# Fitting a nanobody to a charged and aromatic surface on a DUF503 protein

The site on this bacterial DUF503 domain-containing protein posed a problem of mixed chemistry. Its largely helical surface placed aromatic and aliphatic side chains right beside acidic and basic ones. A binder had to cover the greasy patches without stripping water from charged groups and leaving them unpaired.

Target sequence: MSQVIIEFAVGKPSSWLQEKLDGFVWVLDRNLRHNRLGQAEGCYEEGILQVRADGISLAEIRSLVDAFTESMRHHGERLIVHVREINAVE

Starting nanobody (VHH): QVQLQESGGGLVQAGGSLTLSCAVSGLTISTANVGWFRQAPGKEREFVAAIFGSDGSPYYTDSVKGRFTISRDNAKNTVFLQMNSLKPEDTAVYYCAAKERLGDDSTTFSSGEEYWGQGTQVTVSS

Predicted starting complex, target first:
Amino acid sequence: MSQVIIEFAVGKPSSWLQEKLDGFVWVLDRNLRHNRLGQAEGCYEEGILQVRADGISLAEIRSLVDAFTESMRHHGERLIVHVREINAVE
Amino acid sequence: QVQLQESGGGLVQAGGSLTLSCAVSGLTISTANVGWFRQAPGKEREFVAAIFGSDGSPYYTDSVKGRFTISRDNAKNTVFLQMNSLKPEDTAVYYCAAKERLGDDSTTFSSGEEYWGQGTQVTVSS
């Protein structure tokens, strides 16, 4: 079973950006919990918001992340984001 | 006591329009994240649209962009989903959900109480 990690390099985010990131984590977590596939959780530390998500494929998460970052770009926020998969086995 | 009550569902022909309403009591919507989710029979509940934060920025899932518009009326404490160009695949029970935004704590995300309505049925006939 794999876990997807989203890392937003946000530095010291404005309160506006914090609200949008909180909303993103909420919507993602709700989709995963409702379908009993997993959950998502965000943790901010030293300029990075790391979101850990279970129960979603890399392709699905990339689609959601792209939609979110495009929306943020239209509001003048250019986010640097990395999405990677962590496999539990060799 | 927080309550969310959806209304505006019904039967409509493909290509038609409906407006859903979510009347909220016990929680101020301008300080919350409010969104619409839908569940078709035998399918997983999915995100449709949300309106976030104090400025009310809207977000949409790809399949409804350009057809659906989320908005809110802070004076009536009500969130709306305008659904245009409806398709049979939009048929579902539509749920309103709200999440309180606790404080401005950047180290904790997706915290606070979460509330759901009972849903309103939207049926789009071909």
């Amino acid at each position: 079973m794999s876990q997807v990690i989203i890392e937003f390099a946000v530095g010291k985010p404005s309160s506006w950006l914090q609200e949008k990131l909180d909303g993103f984590v909420w919507v993602l977590d709700r989709n995963l919990r409702h379908n009993r596939l997993g959950q998502a959780e965000g943790c901010y530390e030293e300029g990075i918001l790391q979101v850990r998500a279970d129960g979603i494929s890399l392709a699905e998460i990339r689609s959601l992340v792209d939609a979110f970052t495009e929306s943020m770009r239209h509001h003048g926020e250019r986010l640097i984001v990395h999405v990677r998969e962590i496999n539990a086995v060799e | 006591q927080v309550q969310l009550q959806e209304s505006g569902g019904g039967l409509v022909q493909a290509g038609g329009s409906l407006t859903l309403s979510c009347a909220v009591s016990g929680l101020t919507i301008s300080t919350a994240n409010v969104g619409w989710f839908r569940q078709a029979p035998g399918k997983e509940r999915e995100f449709v649209a949300a309106i976030f934060g104090s400025d009310g920025s809207p977000y949409y899932t790809d399949s409804v962009k350009g057809r659906f518009t989320i908005s809110r009326d802070n004076a009536k404490n009500t969130v709306f989903l305008q659904m245009n160009s409806l398709k049979p695949e939009d048929t579902a029970v539509y749920y309103c959900a709200a999440k309180e935004r606790l404080g401005d704590d950047s180290t904790t995300f997706s915290s606070g109480e979460e509330y759901w309505g009972q849903g309103t049925q939207v049926t789009v006939s071909s």

All structures and effects on binding were computed rather than measured, reflecting how a structure prediction model judged each interface. Residues are numbered sequentially along each chain, not by an antibody scheme. Target residues are labelled as such, and all others belong to the nanobody. Each mutant was made from the incumbent, the best design so far, and compared with it. The first incumbent was the starting nanobody, which could not be placed on the target with confidence.

## Mutant 1: F52H

F52H, in CDR2, lowered predicted affinity. It exchanged a hydrophobic ring for a smaller, more polar one. Neither design had a reliable pose, so contacts could not explain the difference, and the starting nanobody stayed.

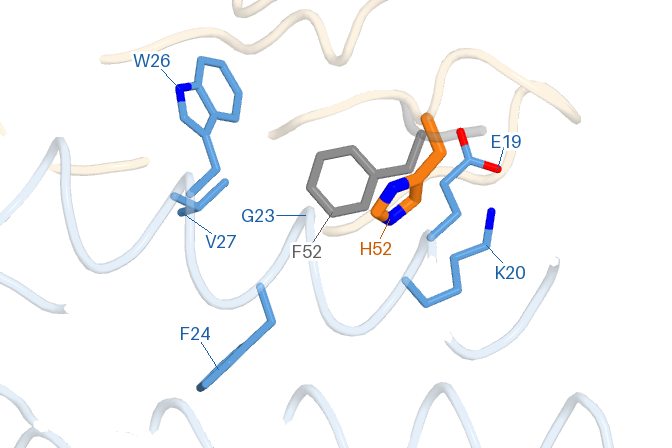
F52H near target K20, G23, F24 and V27, with the old side chain gray, the new one orange and target residues blue. Only one of the repeated predictions is pictured each time, with dashes for its possible hydrogen bonds; the description keeps to bonds found in a majority of the models.

## Mutant 2: G53T

With G53T, the modelled interaction got weaker. A branched side chain may have restricted a CDR2 backbone that glycine had left flexible, but the placement remained too uncertain to tell. The edit was dropped.

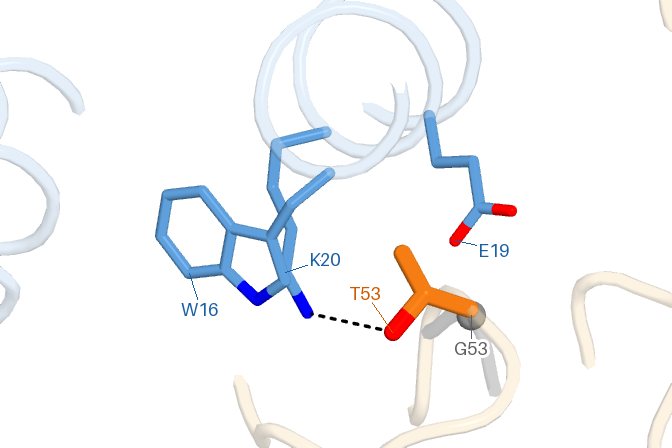
G53T with target W16, E19 and K20.

## Mutant 3: F109W/E114Y

The CDR3 pair F109W/E114Y was predicted to diminish binding and was not kept. One edit enlarged an aromatic ring, and the other replaced an acid with a phenol. No dependable pose emerged, and neither edit could be blamed individually.

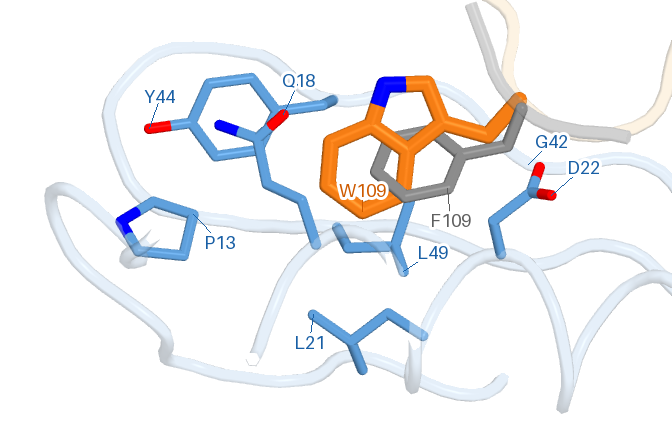
F109W among target Q18, L21, D22, Y44 and L49.

## Mutant 4: S57T

S57T, in CDR2, was predicted to boost binding. The nanobody now took up a credible pose, with T57 lying against target W16 and K20. Threonine kept the hydroxyl of serine and added a methyl group, which plausibly suited the indole ring and the hydrocarbon stem of the lysine. This mutant became the incumbent.

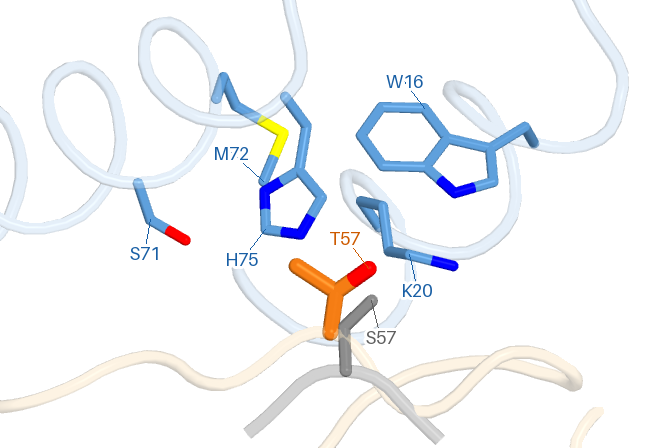
S57T with target W16, K20, S71, M72 and H75.

## Mutant 5: S54T/E114M

S54T/E114M made the modelled interaction far weaker. In the incumbent, S54 in CDR2 had a backbone hydrogen bond with target E19. E114 in CDR3 hydrogen-bonded to target W26 and formed a salt bridge with target R30. Methionine could not replace that carboxylate chemistry, a likely reason why the pose became uncertain, although S54T may also have contributed. Both edits were discarded.

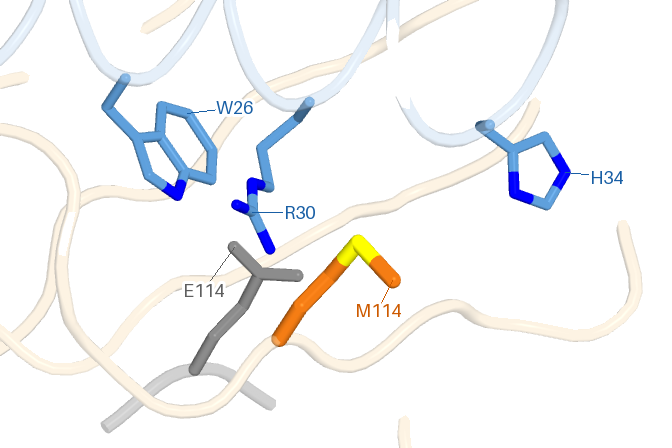
E114M beside target W26, R30 and H34.

## Mutant 6: D55F

Predicted affinity was much lower with D55F. This CDR2 aspartate had rested against target W16, hydrogen-bonded to it and paired with the charge of target K20. With phenylalanine there was no trustworthy pose. The polar contacts apparently mattered more than any relief from having an acid close to target E19, and D55 was retained.

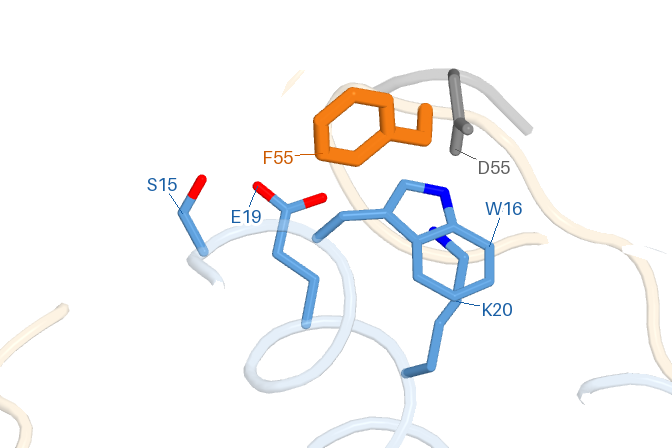
D55F with target S15, W16, E19 and K20.

## Mutant 7: G35N

G35N, in CDR1, was predicted to be very harmful and was rejected. Glycine had only grazed target W26, yet the asparagine mutant could no longer be positioned reliably. There may have been no room for a side chain here, either against the target or within the nanobody.

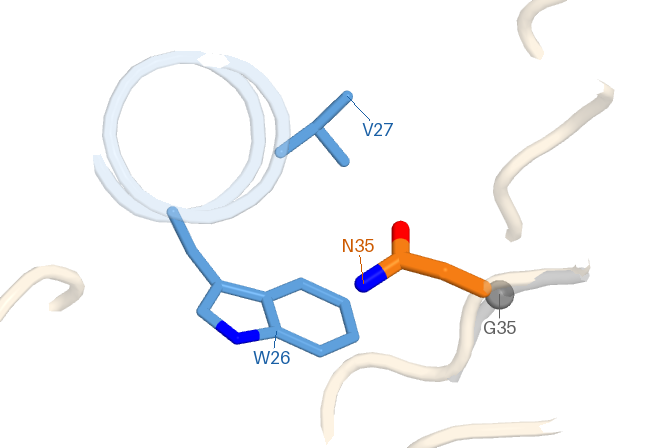
G35N laid onto the earlier design's pose, beside target W26 and V27.

## Mutant 8: S110G/E114D

With S110G/E114D, both in CDR3, the modelled interaction got far stronger. G110 kept the backbone hydrogen bond to target D22 but gave up serine's packing against target V25 and W26. The shorter acid at 114 preserved the hydrogen bond to target W26 and the salt bridge with target R30, while its packing shifted from that arginine to the tryptophan.

Elsewhere, R45 gained a hydrogen bond to the backbone of target R30, K99 a salt bridge with target D22, and T107 a backbone-to-backbone hydrogen bond with target Y44. The smaller residues may have let the nanobody seat more closely, though their separate roles were unresolved. The pair was carried forward.

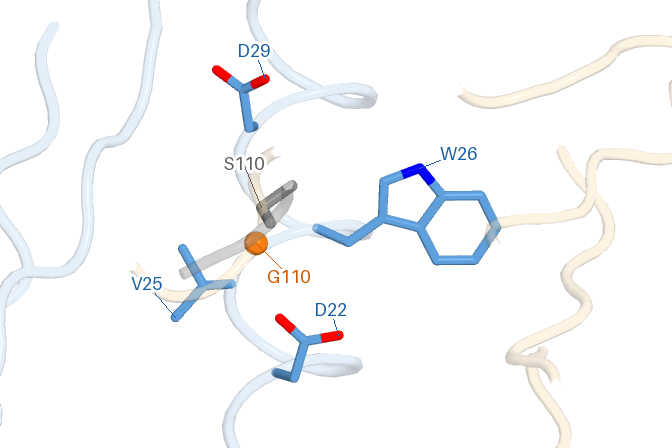
S110G with target D22, V25, W26 and D29.

## Mutant 9: P58G

P58G, in CDR2, was predicted to diminish binding. Its backbone hydrogen bond to target S71 survived. N33 gained a hydrogen bond to target D22, K65 paired with target E70, and D55 no longer sat close to target E19, but R101 lost its salt bridge with that glutamate. These mixed changes gave no clear explanation. Proline may have usefully stiffened the loop, and it stayed.

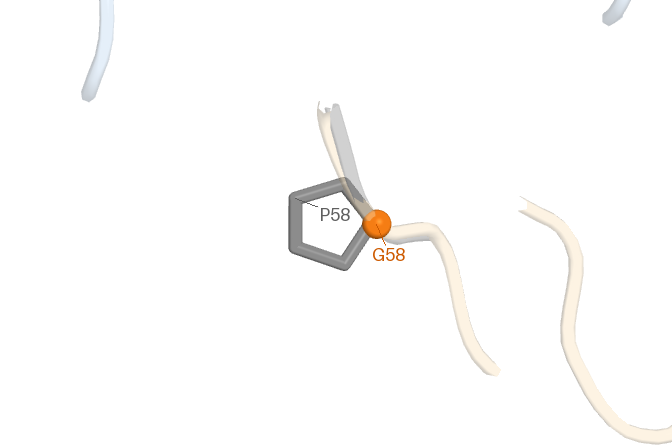
P58G, with no target residue close enough to be drawn.

## Mutant 10: T108V

T108V, in CDR3, left predicted affinity about the same. Threonine and the similarly shaped valine each only brushed target G42, suggesting that the hydroxyl contributed little. A salt bridge between framework E44 and target R36 disappeared without evident cost. The incumbent stood.

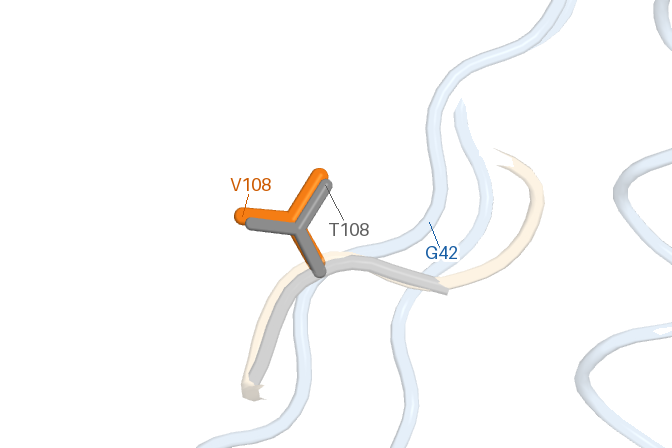
T108V next to target G42.

## Mutant 11: N33H

N33H, in CDR1, was predicted to be harmless but no help. Asparagine had packed against target W26. Histidine reached target E19, D22, G23 and W26, hydrogen-bonding to target D22 and to the backbone of target E19 and G23. The richer contacts brought no net gain, perhaps because burying polar groups offset them, and the edit was not adopted.

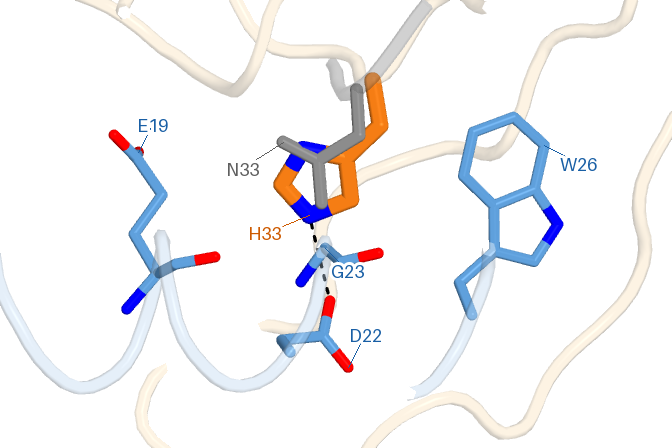
N33H among target E19, D22, G23 and W26.

## Mutant 12: N33L/T108S

N33L/T108S sharply lowered predicted affinity and was set aside. L33 lay against target G23 as well as W26, while S108, like threonine, hardly met target G42. CDR3 picked up contacts with target Q18, D22 and Y44. However, R45 lost its hydrogen bond to target R30, F52 its packing with target F24, and P58 its backbone bond to target S71. This suggested an unfavorable shift across the interface, which could not be assigned to either edit alone.

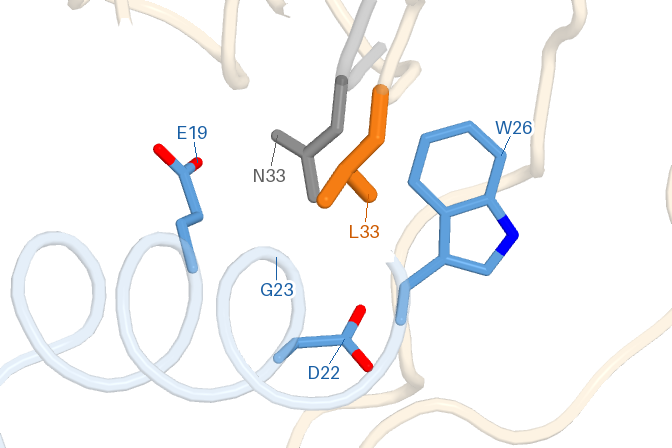
N33L among target E19, D22, G23 and W26.

## Mutant 13: N33H/F52L/R101A

N33H/F52L/R101A, with an edit in each CDR, was predicted to be helpful. H33 again extended beyond target W26, hydrogen-bonding to target D22 and the backbone of target G23. L52 kept phenylalanine's packing with target K20 and G23, lost that with target F24 and V27, and added a backbone hydrogen bond to target K20. A101 gave up arginine's packing and salt bridge with target E19.

Because N33H alone had changed little, the gain presumably required one or both of the other edits, possibly acting with the histidine. All three entered the incumbent.

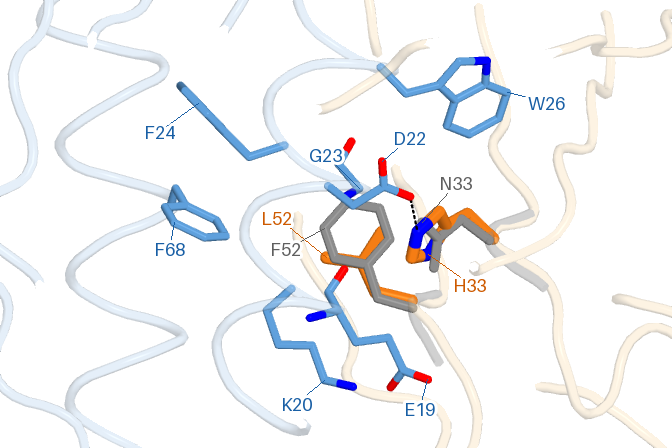
F52L and N33H with target E19, K20, D22, G23, F24 and W26.

## Mutant 14: D104V/T108V

After D104V/T108V, the modelled interaction was about as strong as before. D104 had only skimmed target Q18, and V104 found no lasting partner. Position 108 remained in marginal contact with target G42. Both CDR3 side chains seemed peripheral, and neither edit was kept.

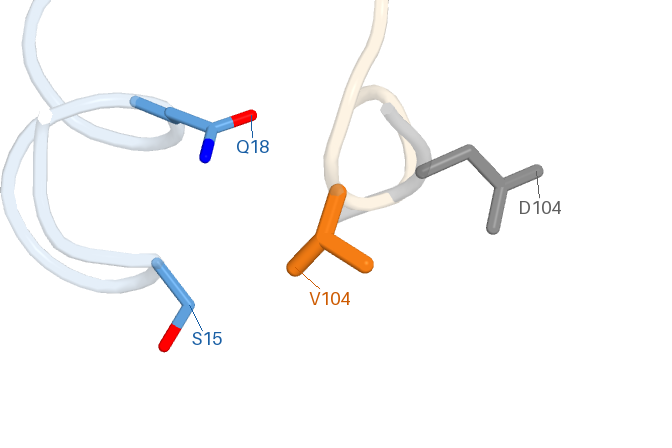
D104V near target S15 and Q18.

## Mutant 15: L52A/P58D/L102R

Predicted affinity was lower for L52A/P58D/L102R. A52 still touched target G23 but lost leucine's packing and backbone bond with target K20, and D58 lacked proline's backbone bond to target S71. In CDR3, R102 turned a glancing contact with target D22 into packing and a backbone hydrogen bond.

D55 and T57 gained contacts with target K20, but the hydrogen bonds from D55 to target W16 and from F47 to target N31 disappeared. The losses around CDR2 may have outweighed the gains, though no edit was isolated. The incumbent was unchanged.

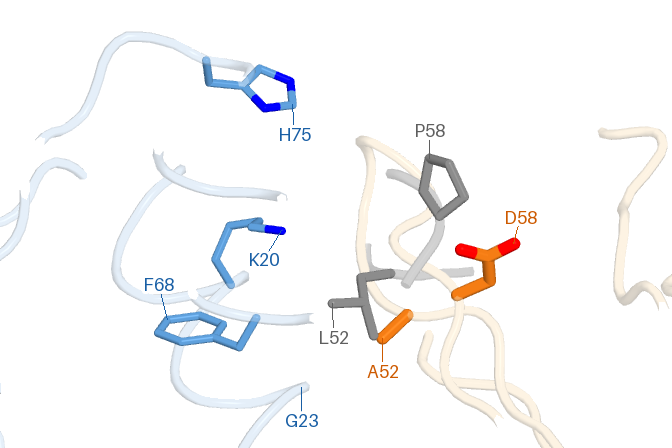
L52A and P58D with target K20, G23, F68 and H75.

## Mutant 16: D104V

D104V alone made no appreciable difference to predicted affinity. The faint contact with target Q18 again vanished without a steady replacement, supporting the idea that this charge did little at the interface. The incumbent kept its aspartate.

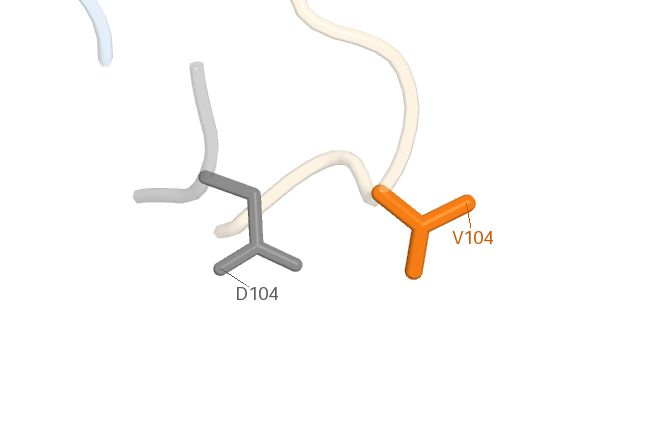
D104V with the old binder laid onto the new pose and no target residue near enough to be drawn.

## Mutant 17: G53S

G53S was predicted to be harmful. Glycine had sat lightly against target E19 and K20, and serine added a hydrogen bond to that glutamate. D55 no longer lay near the like charge of target E19, but H33 lost its packing and S54 its backbone bond with the same residue. Together with G53T, this suggested that CDR2 benefited from glycine's small size or backbone freedom. Glycine stayed.

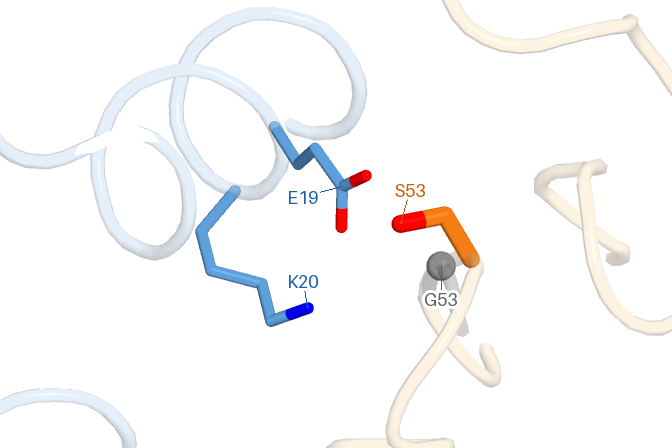
G53S beside target E19 and K20.

## Mutant 18: T108V

T108V, made alone on the current incumbent, was predicted to be harmless, with no benefit. Either side chain scarcely reached target G42, again implying that the hydroxyl was dispensable. The edit was not carried forward.

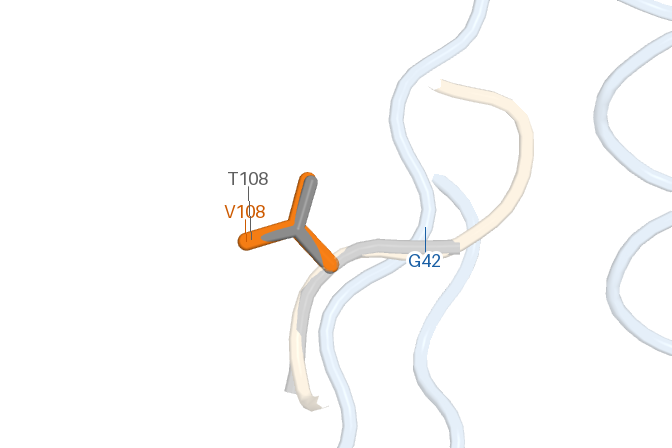
T108V alongside target G42.

## The resulting design

The best design overall carried N33H/F52L/S57T/R101A/S110G/E114D. Its predicted affinity was far higher than that of the starting nanobody, although the interface was modelled with only moderate confidence.

Final sequence: QVQLQESGGGLVQAGGSLTLSCAVSGLTISTAHVGWFRQAPGKEREFVAAILGSDGTPYYTDSVKGRFTISRDNAKNTVFLQMNSLKPEDTAVYYCAAKEALGDDSTTFGSGEDYWGQGTQVTVSS

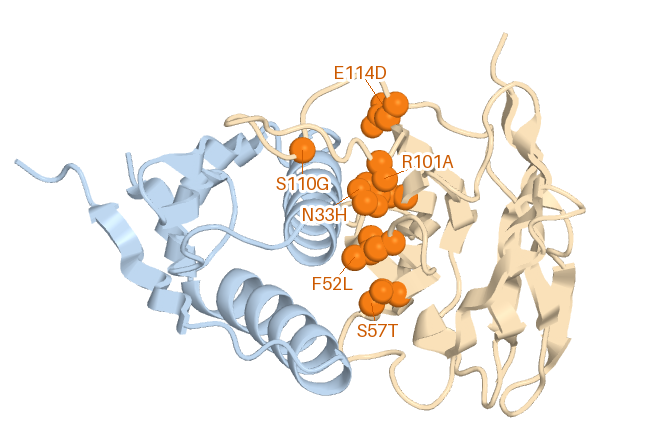
The whole final complex, with the target pale blue, the binder pale orange and the side chains that differ from the start as orange spheres.

## What this target wants from a binder

The predictions favored pairing the target's charges while covering the hydrophobic surface between them. Target W26 was surrounded by H33, A97, K99 and D114, and target D22 was met by H33, K99 and the backbone of G110. Position 114 appeared to need an acid that could reach both target W26 and R30, and the best combination tried was aspartate there with glycine at 110. Histidine at 33 was favored in the company of leucine at 52 and alanine at 101. Near target W16 and K20, the preferred residues were aspartate at 55 and threonine at 57.

Aromatic side chains supplied much of the remaining modelled contact, though they were not tested individually. F109 lay against target L21, V25, Y44 and L49, while its backbone and that of T107 paired with the target strand at G42 and Y44. Y59 covered target F24, V27, A67 and F68. The framework also took part, with F37 and W116 against target R30 and F47 against target V27 and N31.

The predictions argued against adding side chains at G35 or G53, replacing P58 with glycine, or trading the acid at 55, and probably at 114, for a hydrophobic group. Valine at the peripheral positions 104 and 108 was tolerated but gained nothing. Extra contacts at a single position were a poor guide to predicted affinity, which tended to favor compact residues that left the surrounding hydrogen bonds intact.